# Fitting a nanobody to a DUF2922 protein

A binder that covers nonpolar side chains also shuts water away from the polar backbone beside them, and buried polar groups need new hydrogen-bond partners. This is the problem posed by a site on a DUF2922 domain-containing protein from Clostridium, where a strand, a helix and a loop meet.

Target sequence: MEYILSMTFNTEGGKTTSLSITGVKNDITEEHVLALMDLIIEKNIFLVDSGSLISKNSAKLTQRVVTKYEVA

Starting nanobody (VHH): EVQLVESGGGLVQPGRSLTLSCAASGFTVSDLPTGWYRQAPGKQRELVAAIYRDLYQYADSVKGRFTISRDNAKNSIYLQMNSLRPEDTALYYCAARDHTINKYYWGQGTQVTVSS

This is the structural model for those sequences.
């Protein structure tokens, strides 16, 4: 079972951009997510397309369930 | 001195795949955000995919088709491009950012052409 955290930010250029992490635990809290997003904005490290990250827009945690069928 | 050298571009038919490679020197690839930009003739350069530590991002137009990866032992990043379309035709640049001095490093680019 795999959880993906997707965090969407507003940028200086007016567009949004999303950063994702795979393999997060399902017990991650809203407080942890908000703190992580604030840190990402503060550090201003990541590659940008439409300017620097300026604020949080949204976040979601997605569960990915993969069923593998053996076909050989 | 920071250098980024792209390779793997070429002419391919729609629906096929290519893997782009970017060899980095002058820095450790895991220490800086790195990724791929592309620029088609007459258009602005756009971010395609990026990776830093456990964080990654993709342009909406390539999600599900392209995968970025990093090989720390070879100090390289890769872009696996599947299900290529004519609109993916562009000059693809490897890039890295040093946010402490707000500087981008660019490769010279590798051409990808998707055409019948």

All structures and outcomes here come from computation, and none from experiment. Residues are numbered sequentially along each chain, not by an antibody scheme. Each design is made from, and compared with, the best one so far, called the template.

## CDR2 and the target strand

What happens when Y56M replaces a CDR2 ring with a flexible chain? The mutation is predicted to be tolerated, and the template stays the same. Binder Tyr56 lies against target Ser20, Ile21 and Thr22 and forms a backbone-to-backbone hydrogen bond with Ser20. Met56 loses the packing but keeps the bond, which suggests that the ring contributes little.

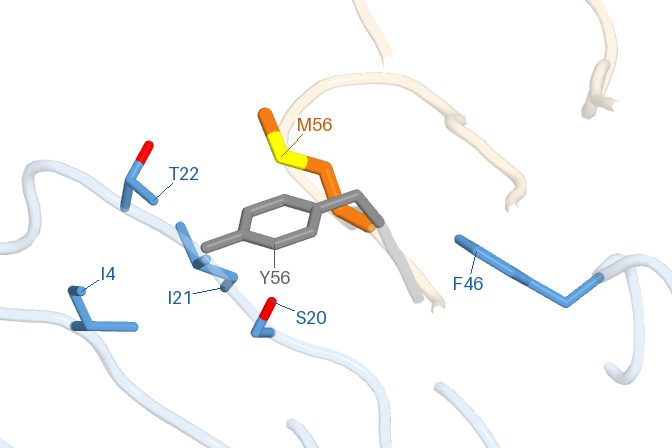
Y56M is shown near target Ser20, Ile21 and Thr22, with the old side chain gray, the new one orange and target residues blue. In every panel, a dashed line is a polar contact in that particular model; the description keeps to bonds found in a majority of the models.

How does the shorter, branched side chain of Y56T fare? It too is predicted to be tolerated, without displacing the template. Thr56 retains only the hydrogen bond to target Ser20, a main-chain interaction that needs no particular side chain.

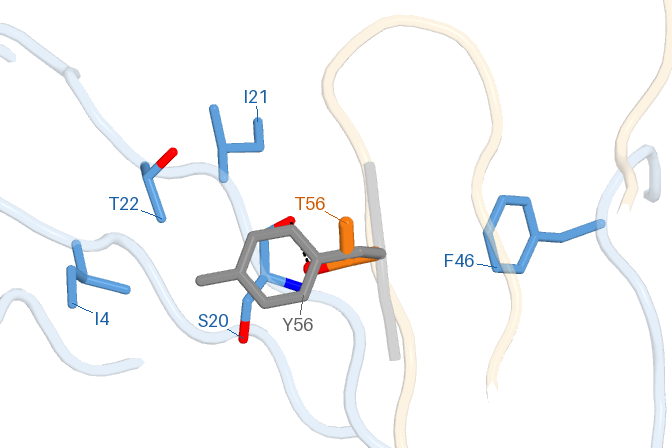
Y56T is shown beside target Ser20, Ile21 and Thr22.

What follows from P33D/L55I/Q57V, spanning CDR1 and CDR2? The combination is predicted to be severely damaging. In the template, Pro33 rests on target Ile45, Phe46 and Leu47; Leu55 meets target Ile21, Ile40 and Phe46; and Gln57 hydrogen-bonds to target Thr17 while touching Leu19 and Phe46. The variant cannot be placed reliably. A charge against nonpolar residues and the loss of an amide are both plausible causes.

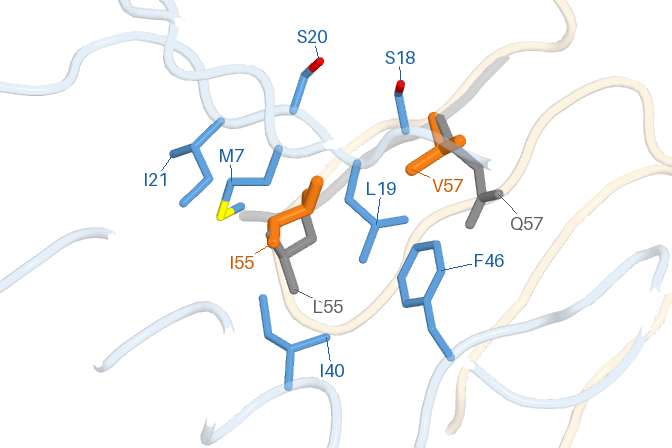
Q57V and L55I are laid onto the template's pose near target Leu19, Ile21, Ile40 and Phe46.

## Around the target loop

What does Y52I, an aromatic-to-aliphatic exchange in CDR2, do? It is predicted to be highly damaging. Binder Tyr52 lies against target Ile45 and Phe46, and with isoleucine no dependable binding arrangement emerges. Nonpolar character alone is apparently insufficient here.

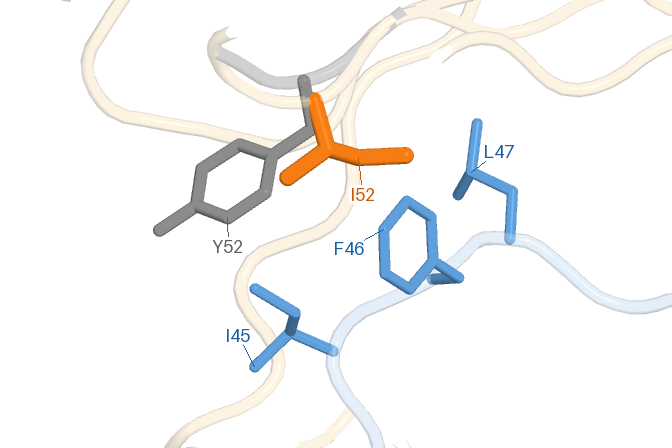
Y52I is shown with target Ile45, Phe46 and Leu47.

How does I51T/H99N/Y104R, which makes CDR2 and CDR3 more polar, compare? This design is predicted to be damaging. Binder Ile51 only grazes target Phe46, but His99 contacts target Ile45, and Tyr104 covers target Leu47 while hydrogen-bonding to the Val48 backbone. The variant's placement is uncertain. Poorer cover of the nonpolar loop may be responsible, though no single mutation can be blamed.

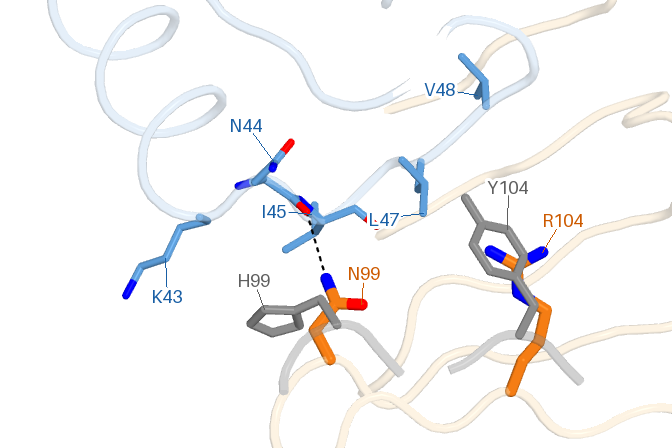
H99N and Y104R are shown near target Ile45, Leu47 and Val48.

What if Y52F removes just the hydroxyl from the CDR2 tyrosine? The change is predicted to be tolerated, and the template keeps tyrosine. Phe52 meets target Ile45 and Phe46 as Tyr52 does. Set beside the isoleucine result, this points to the flat ring as the useful part.

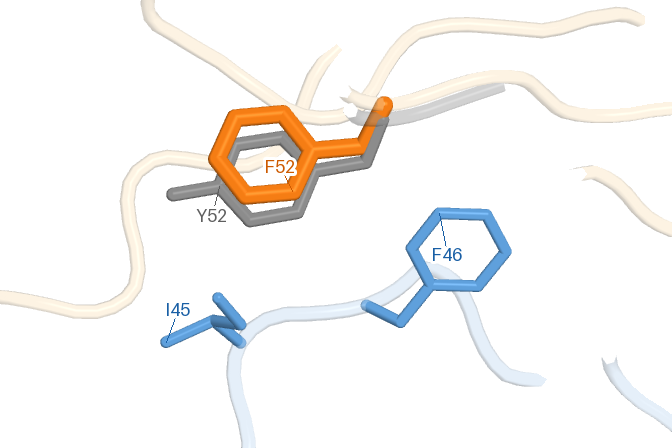
Y52F is shown beside target Ile45 and Phe46.

What is the effect of P33M/T34M/Y104S, in CDR1 and CDR3? It is predicted to be advantageous, and this design becomes the template. Met33 keeps proline's contacts with target Ile45, Phe46 and Leu47. Binder Thr34 only brushes target Leu47, and Met34 has no lasting contact. Ser104 gives up tyrosine's hydrogen bond to the target Val48 backbone and scarcely reaches target Leu47.

The neighbors adjust as well. Framework Tyr37 moves its hydrogen bond from the backbone of target Val48 to that of Leu47, and both it and binder Arg97 now lean on that leucine. The binder's own Leu47 loses its packing against target Leu47 and Asp49. Flexible Met33 may mold better to the loop, or small Ser104 may let it settle differently, but their effects cannot be separated.

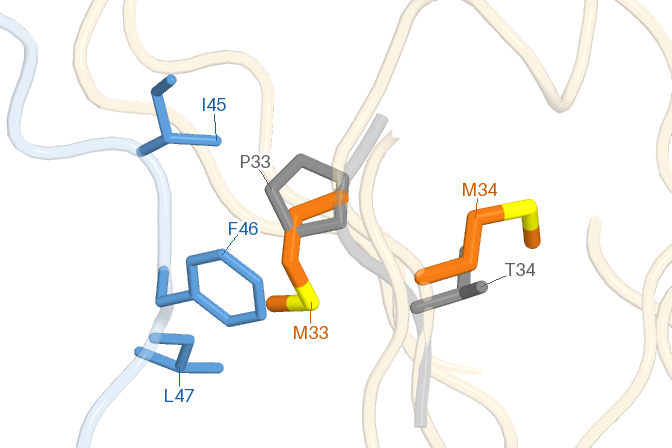
P33M and T34M are shown with target Ile45, Phe46 and Leu47.

How does this template respond to Y52T, a small polar residue in CDR2? The mutation is predicted to be severely damaging. Tyr52 still covers target Ile45 and Phe46 in the template, whereas the variant finds no convincing position. Like isoleucine, threonine branches near the backbone and probably cannot supply a ring's broad surface.

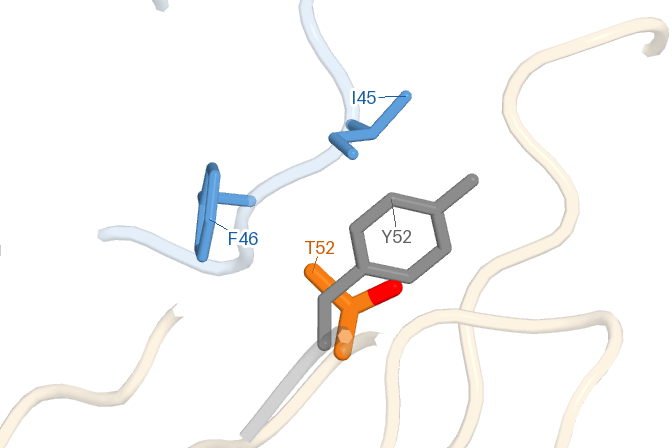
Y52T is shown next to target Ile45 and Phe46.

What comes of removing a CDR3 charge with R97M? The result is predicted to be highly damaging. Binder Arg97 hydrogen-bonds to the backbone of target Asn44 and Ile45 and lies against target Leu47. With methionine, the complex cannot be modelled with confidence. Methionine offers a long nonpolar chain but no side-chain donors, so the missing hydrogen bonds are the likely cause.

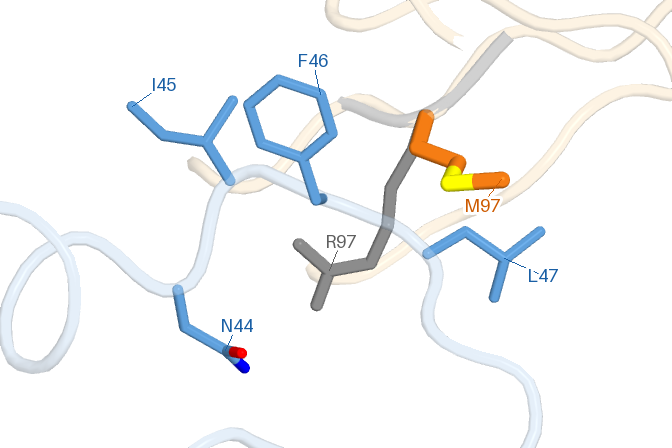
R97M is laid onto the template's pose beside target Asn44, Ile45, Phe46 and Leu47.

## The polar groups of the strand

What happens when Q57N shortens a CDR2 amide by one carbon? The mutation is predicted to be advantageous and is carried forward. Like Gln57, Asn57 hydrogen-bonds to target Thr17 and touches Leu19, but it also bonds to the backbone of target Ser18. The shorter chain seems to position its amide better along the strand.

Elsewhere, binder Leu47 gains contact with target Val48, and binder His99 with target Asn44. Binder Met33 slips off target Ile45, and binder Tyr37 lets go of target Leu47, so the benefit may not be purely local.

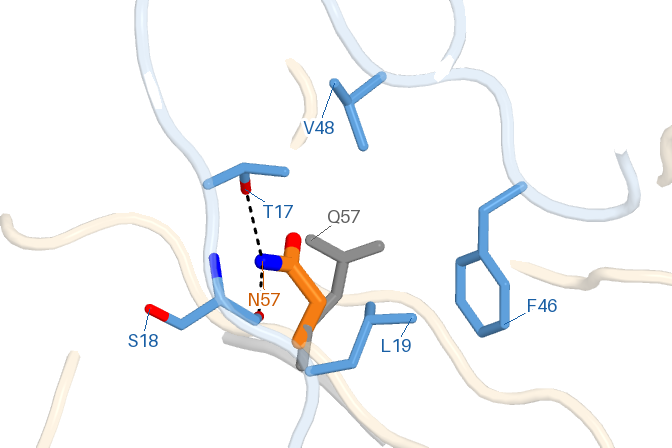
Q57N is shown with target Thr17, Ser18 and Leu19.

And what of Y56W, which enlarges the ring next door? It is predicted to be damaging. Trp56 keeps the backbone pairing and packing with target Ser20, reaches target Ile4, and adds hydrogen bonds to Thr22 and the Ser20 backbone. It loses tyrosine's packing on target Ile21 and Thr22, but so do the tolerated methionine and threonine. The contacts do not explain this result.

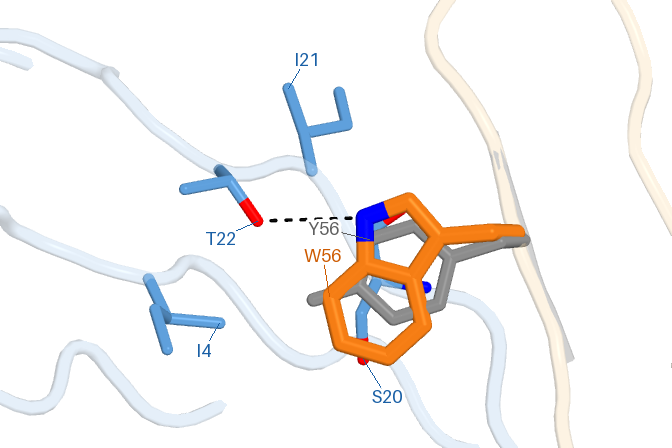
Y56W is shown among target Ile4, Ser20, Ile21 and Thr22.

## Where loop, helix and strand meet

How does Y52P, a proline within CDR2, fare? This mutation is predicted to be severely damaging. The aromatic ring that covers target Ile45 and Phe46 is gone, and no trustworthy pose remains. Proline may also distort the backbone, but loss of the aromatic ring is what it shares with isoleucine and threonine.

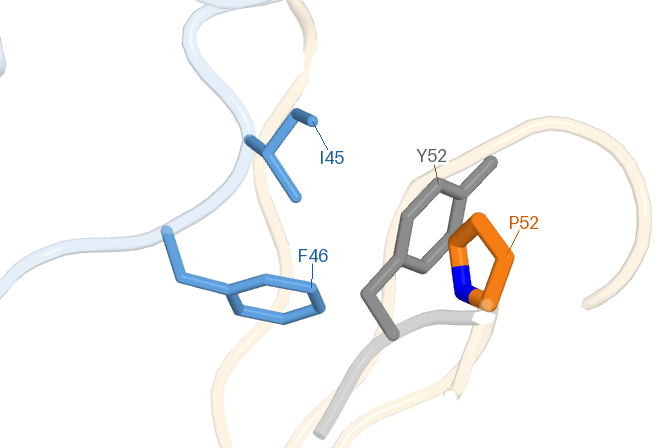
Y52P is shown near target Ile45 and Phe46.

What do the isoleucines of M33I/R97I/H99I do in CDR1 and CDR3? Together they are predicted to be highly damaging. In the template, Met33 touches target Phe46 and Leu47, while His99 rests on target Asn44 and Ile45 and Arg97 bonds to their backbone. The variant has no reliable placement. Losing arginine's donors could suffice, as R97M suggests, though the other mutations may contribute.

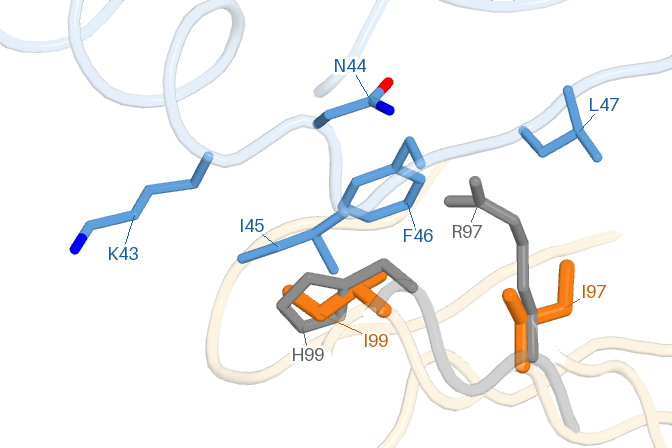
H99I and R97I are laid onto the template's pose near target Asn44, Ile45 and Leu47.

What does L55I, which shifts a methyl branch in CDR2, do alone? It is predicted to be tolerated, leaving the template unchanged. Ile55 preserves leucine's contacts with target Ile21, Ile40 and Phe46 and adds Leu19. Either isomer seems to suit this nonpolar patch, so L55I alone is unlikely to explain the P33D/L55I/Q57V result.

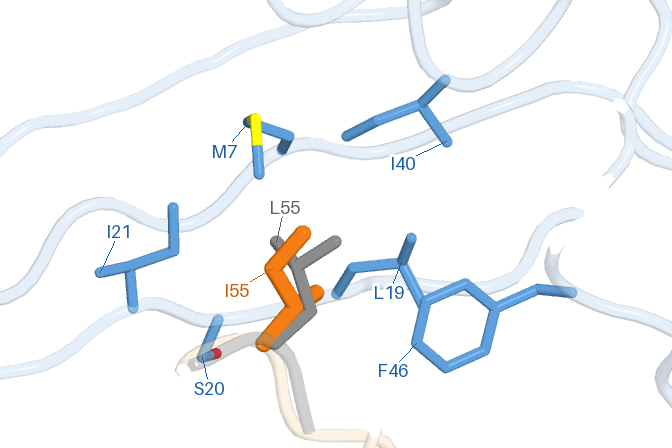
L55I is shown with target Leu19, Ile21, Ile40 and Phe46.

How does Y52W/R97W/H99I, with tryptophans in CDR2 and CDR3, compare? The design is predicted to be severely damaging. It replaces binder residues that all engage target Ile45 and its neighbors, and its own contacts cannot be assigned with confidence. Crowding or lost arginine hydrogen bonds could be responsible. Whether Trp52 alone would fit remains open.

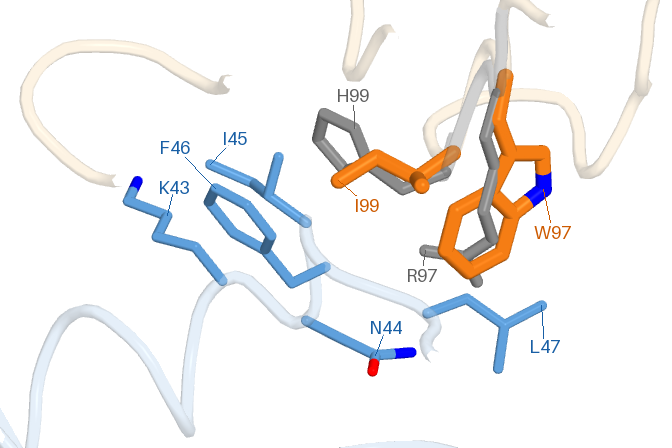
R97W and H99I are laid onto the template's pose beside target Asn44, Ile45 and Phe46.

What results from D54I/L55I/Y56M, a consecutive stretch of CDR2? The set is predicted to be advantageous, and all three mutations enter the template. Binder Asp54 only skims target Ser20 and Ile21, whereas Ile54 settles against Ile21. Ile55 again adds target Leu19 to its contacts, and Met56 sheds the ring's packing while keeping the backbone bond to target Ser20.

Since L55I and Y56M each make little difference on earlier templates, exchanging a carboxylate for a hydrocarbon beside target Ile21 is a plausible source of the gain. D54I is not tested alone, however, and the mutations may cooperate.

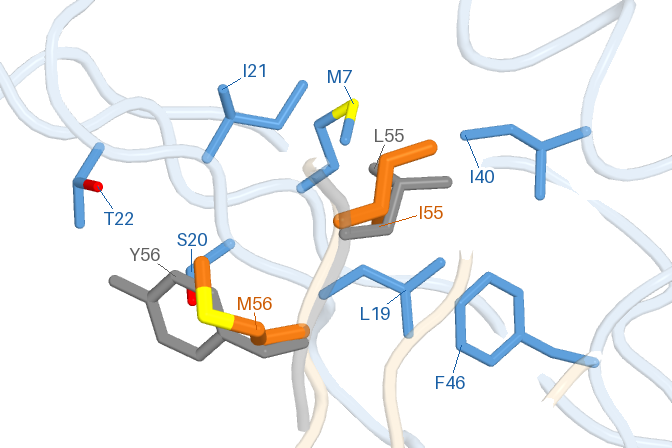
L55I and Y56M are shown with target Leu19, Ser20, Ile21, Ile40 and Phe46.

What about I51F/I55V/H99Q, in CDR2 and CDR3? This combination is predicted to be highly damaging. Phe51, like Ile51, hardly reaches target Phe46. The shorter Val55 loses target Ile40, and Gln99 keeps target Ile45 but loses Asn44. Binder Asn57 also forfeits its hydrogen bonds to target Thr17 and Ser18, and binder Leu47 leaves target Val48.

Binder Met33 and Tyr37 regain contacts with the target loop, evidently without compensating. The nanobody may be shifting away from the helix and strand, but the responsible mutation cannot be identified.

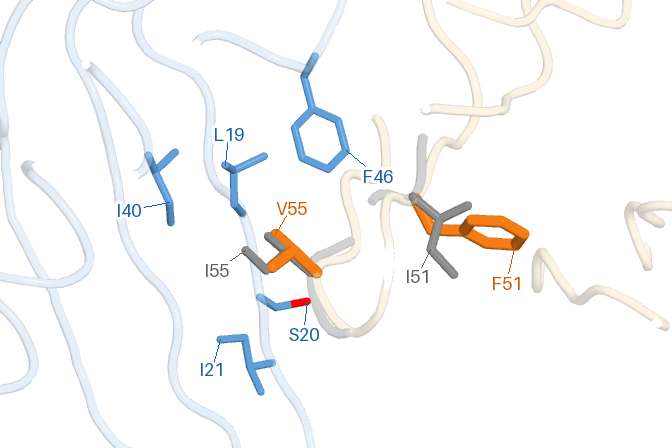
I55V and I51F are shown near target Leu19, Ile21, Ile40 and Phe46.

What does S104M, a longer and less polar CDR3 side chain, bring? It is predicted to be advantageous and is kept. Neither Ser104 nor Met104 touches the target consistently, so direct contacts offer no explanation. Binder Met33 does recover its contact with target Ile45, which may reflect an indirect effect on the binder's loops.

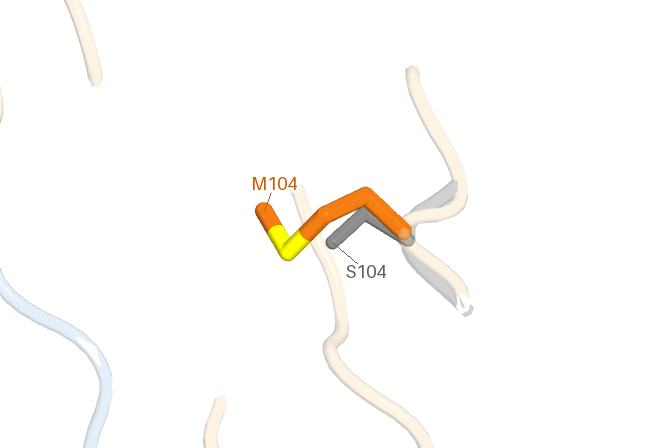
S104M is shown with no target residue close enough to be drawn.

## The whole interface

The best design overall carries P33M/T34M/D54I/L55I/Y56M/Q57N/Y104M. It is predicted to be far better than the starting nanobody, and its interface is modelled with confidence.

Final sequence: EVQLVESGGGLVQPGRSLTLSCAASGFTVSDLMMGWYRQAPGKQRELVAAIYRIIMNYADSVKGRFTISRDNAKNSIYLQMNSLRPEDTALYYCAARDHTINKMYWGQGTQVTVSS

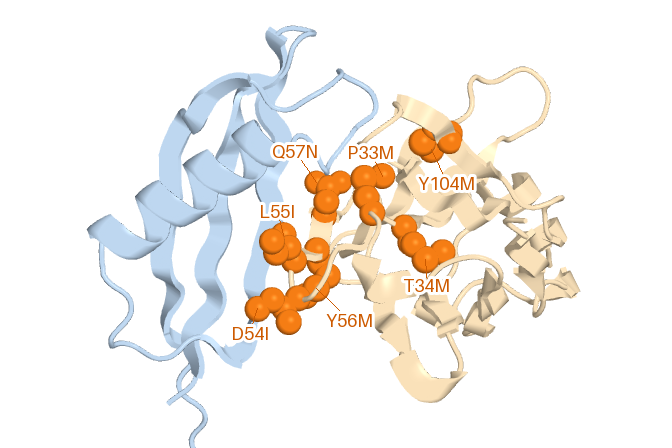
The final complex is shown with the target pale blue, the binder pale orange and side chains that differ from the start as orange spheres.

At the target loop, the predictions favor nonpolar cover combined with hydrogen bonds to the backbone. Binder position 52 calls for tyrosine or phenylalanine against target Ile45 and Phe46, and position 97 for arginine to bond with the backbone of target Asn44 and Ile45. Binder Met33, Ala50 and His99 complete the cover, while framework Leu47 touches target Val48 and bonds through its backbone to target Asp49.

Along the strand and helix, they favor asparagine at binder position 57, leucine or isoleucine at 55 to reach target Ile40, and probably a nonpolar residue at 54. Position 56 pairs with target Ser20 through its backbone and accepts tyrosine, methionine or threonine. Away from direct contact, methionine is preferred to serine at 104.

The predictions argue against isoleucine, threonine or proline at binder position 52, a nonpolar replacement for Arg97, and tryptophan at 56. Aspartate at 33, valine at 55 or 57, and replacements for His99 also deserve caution, although the evidence against them comes only from combined mutations.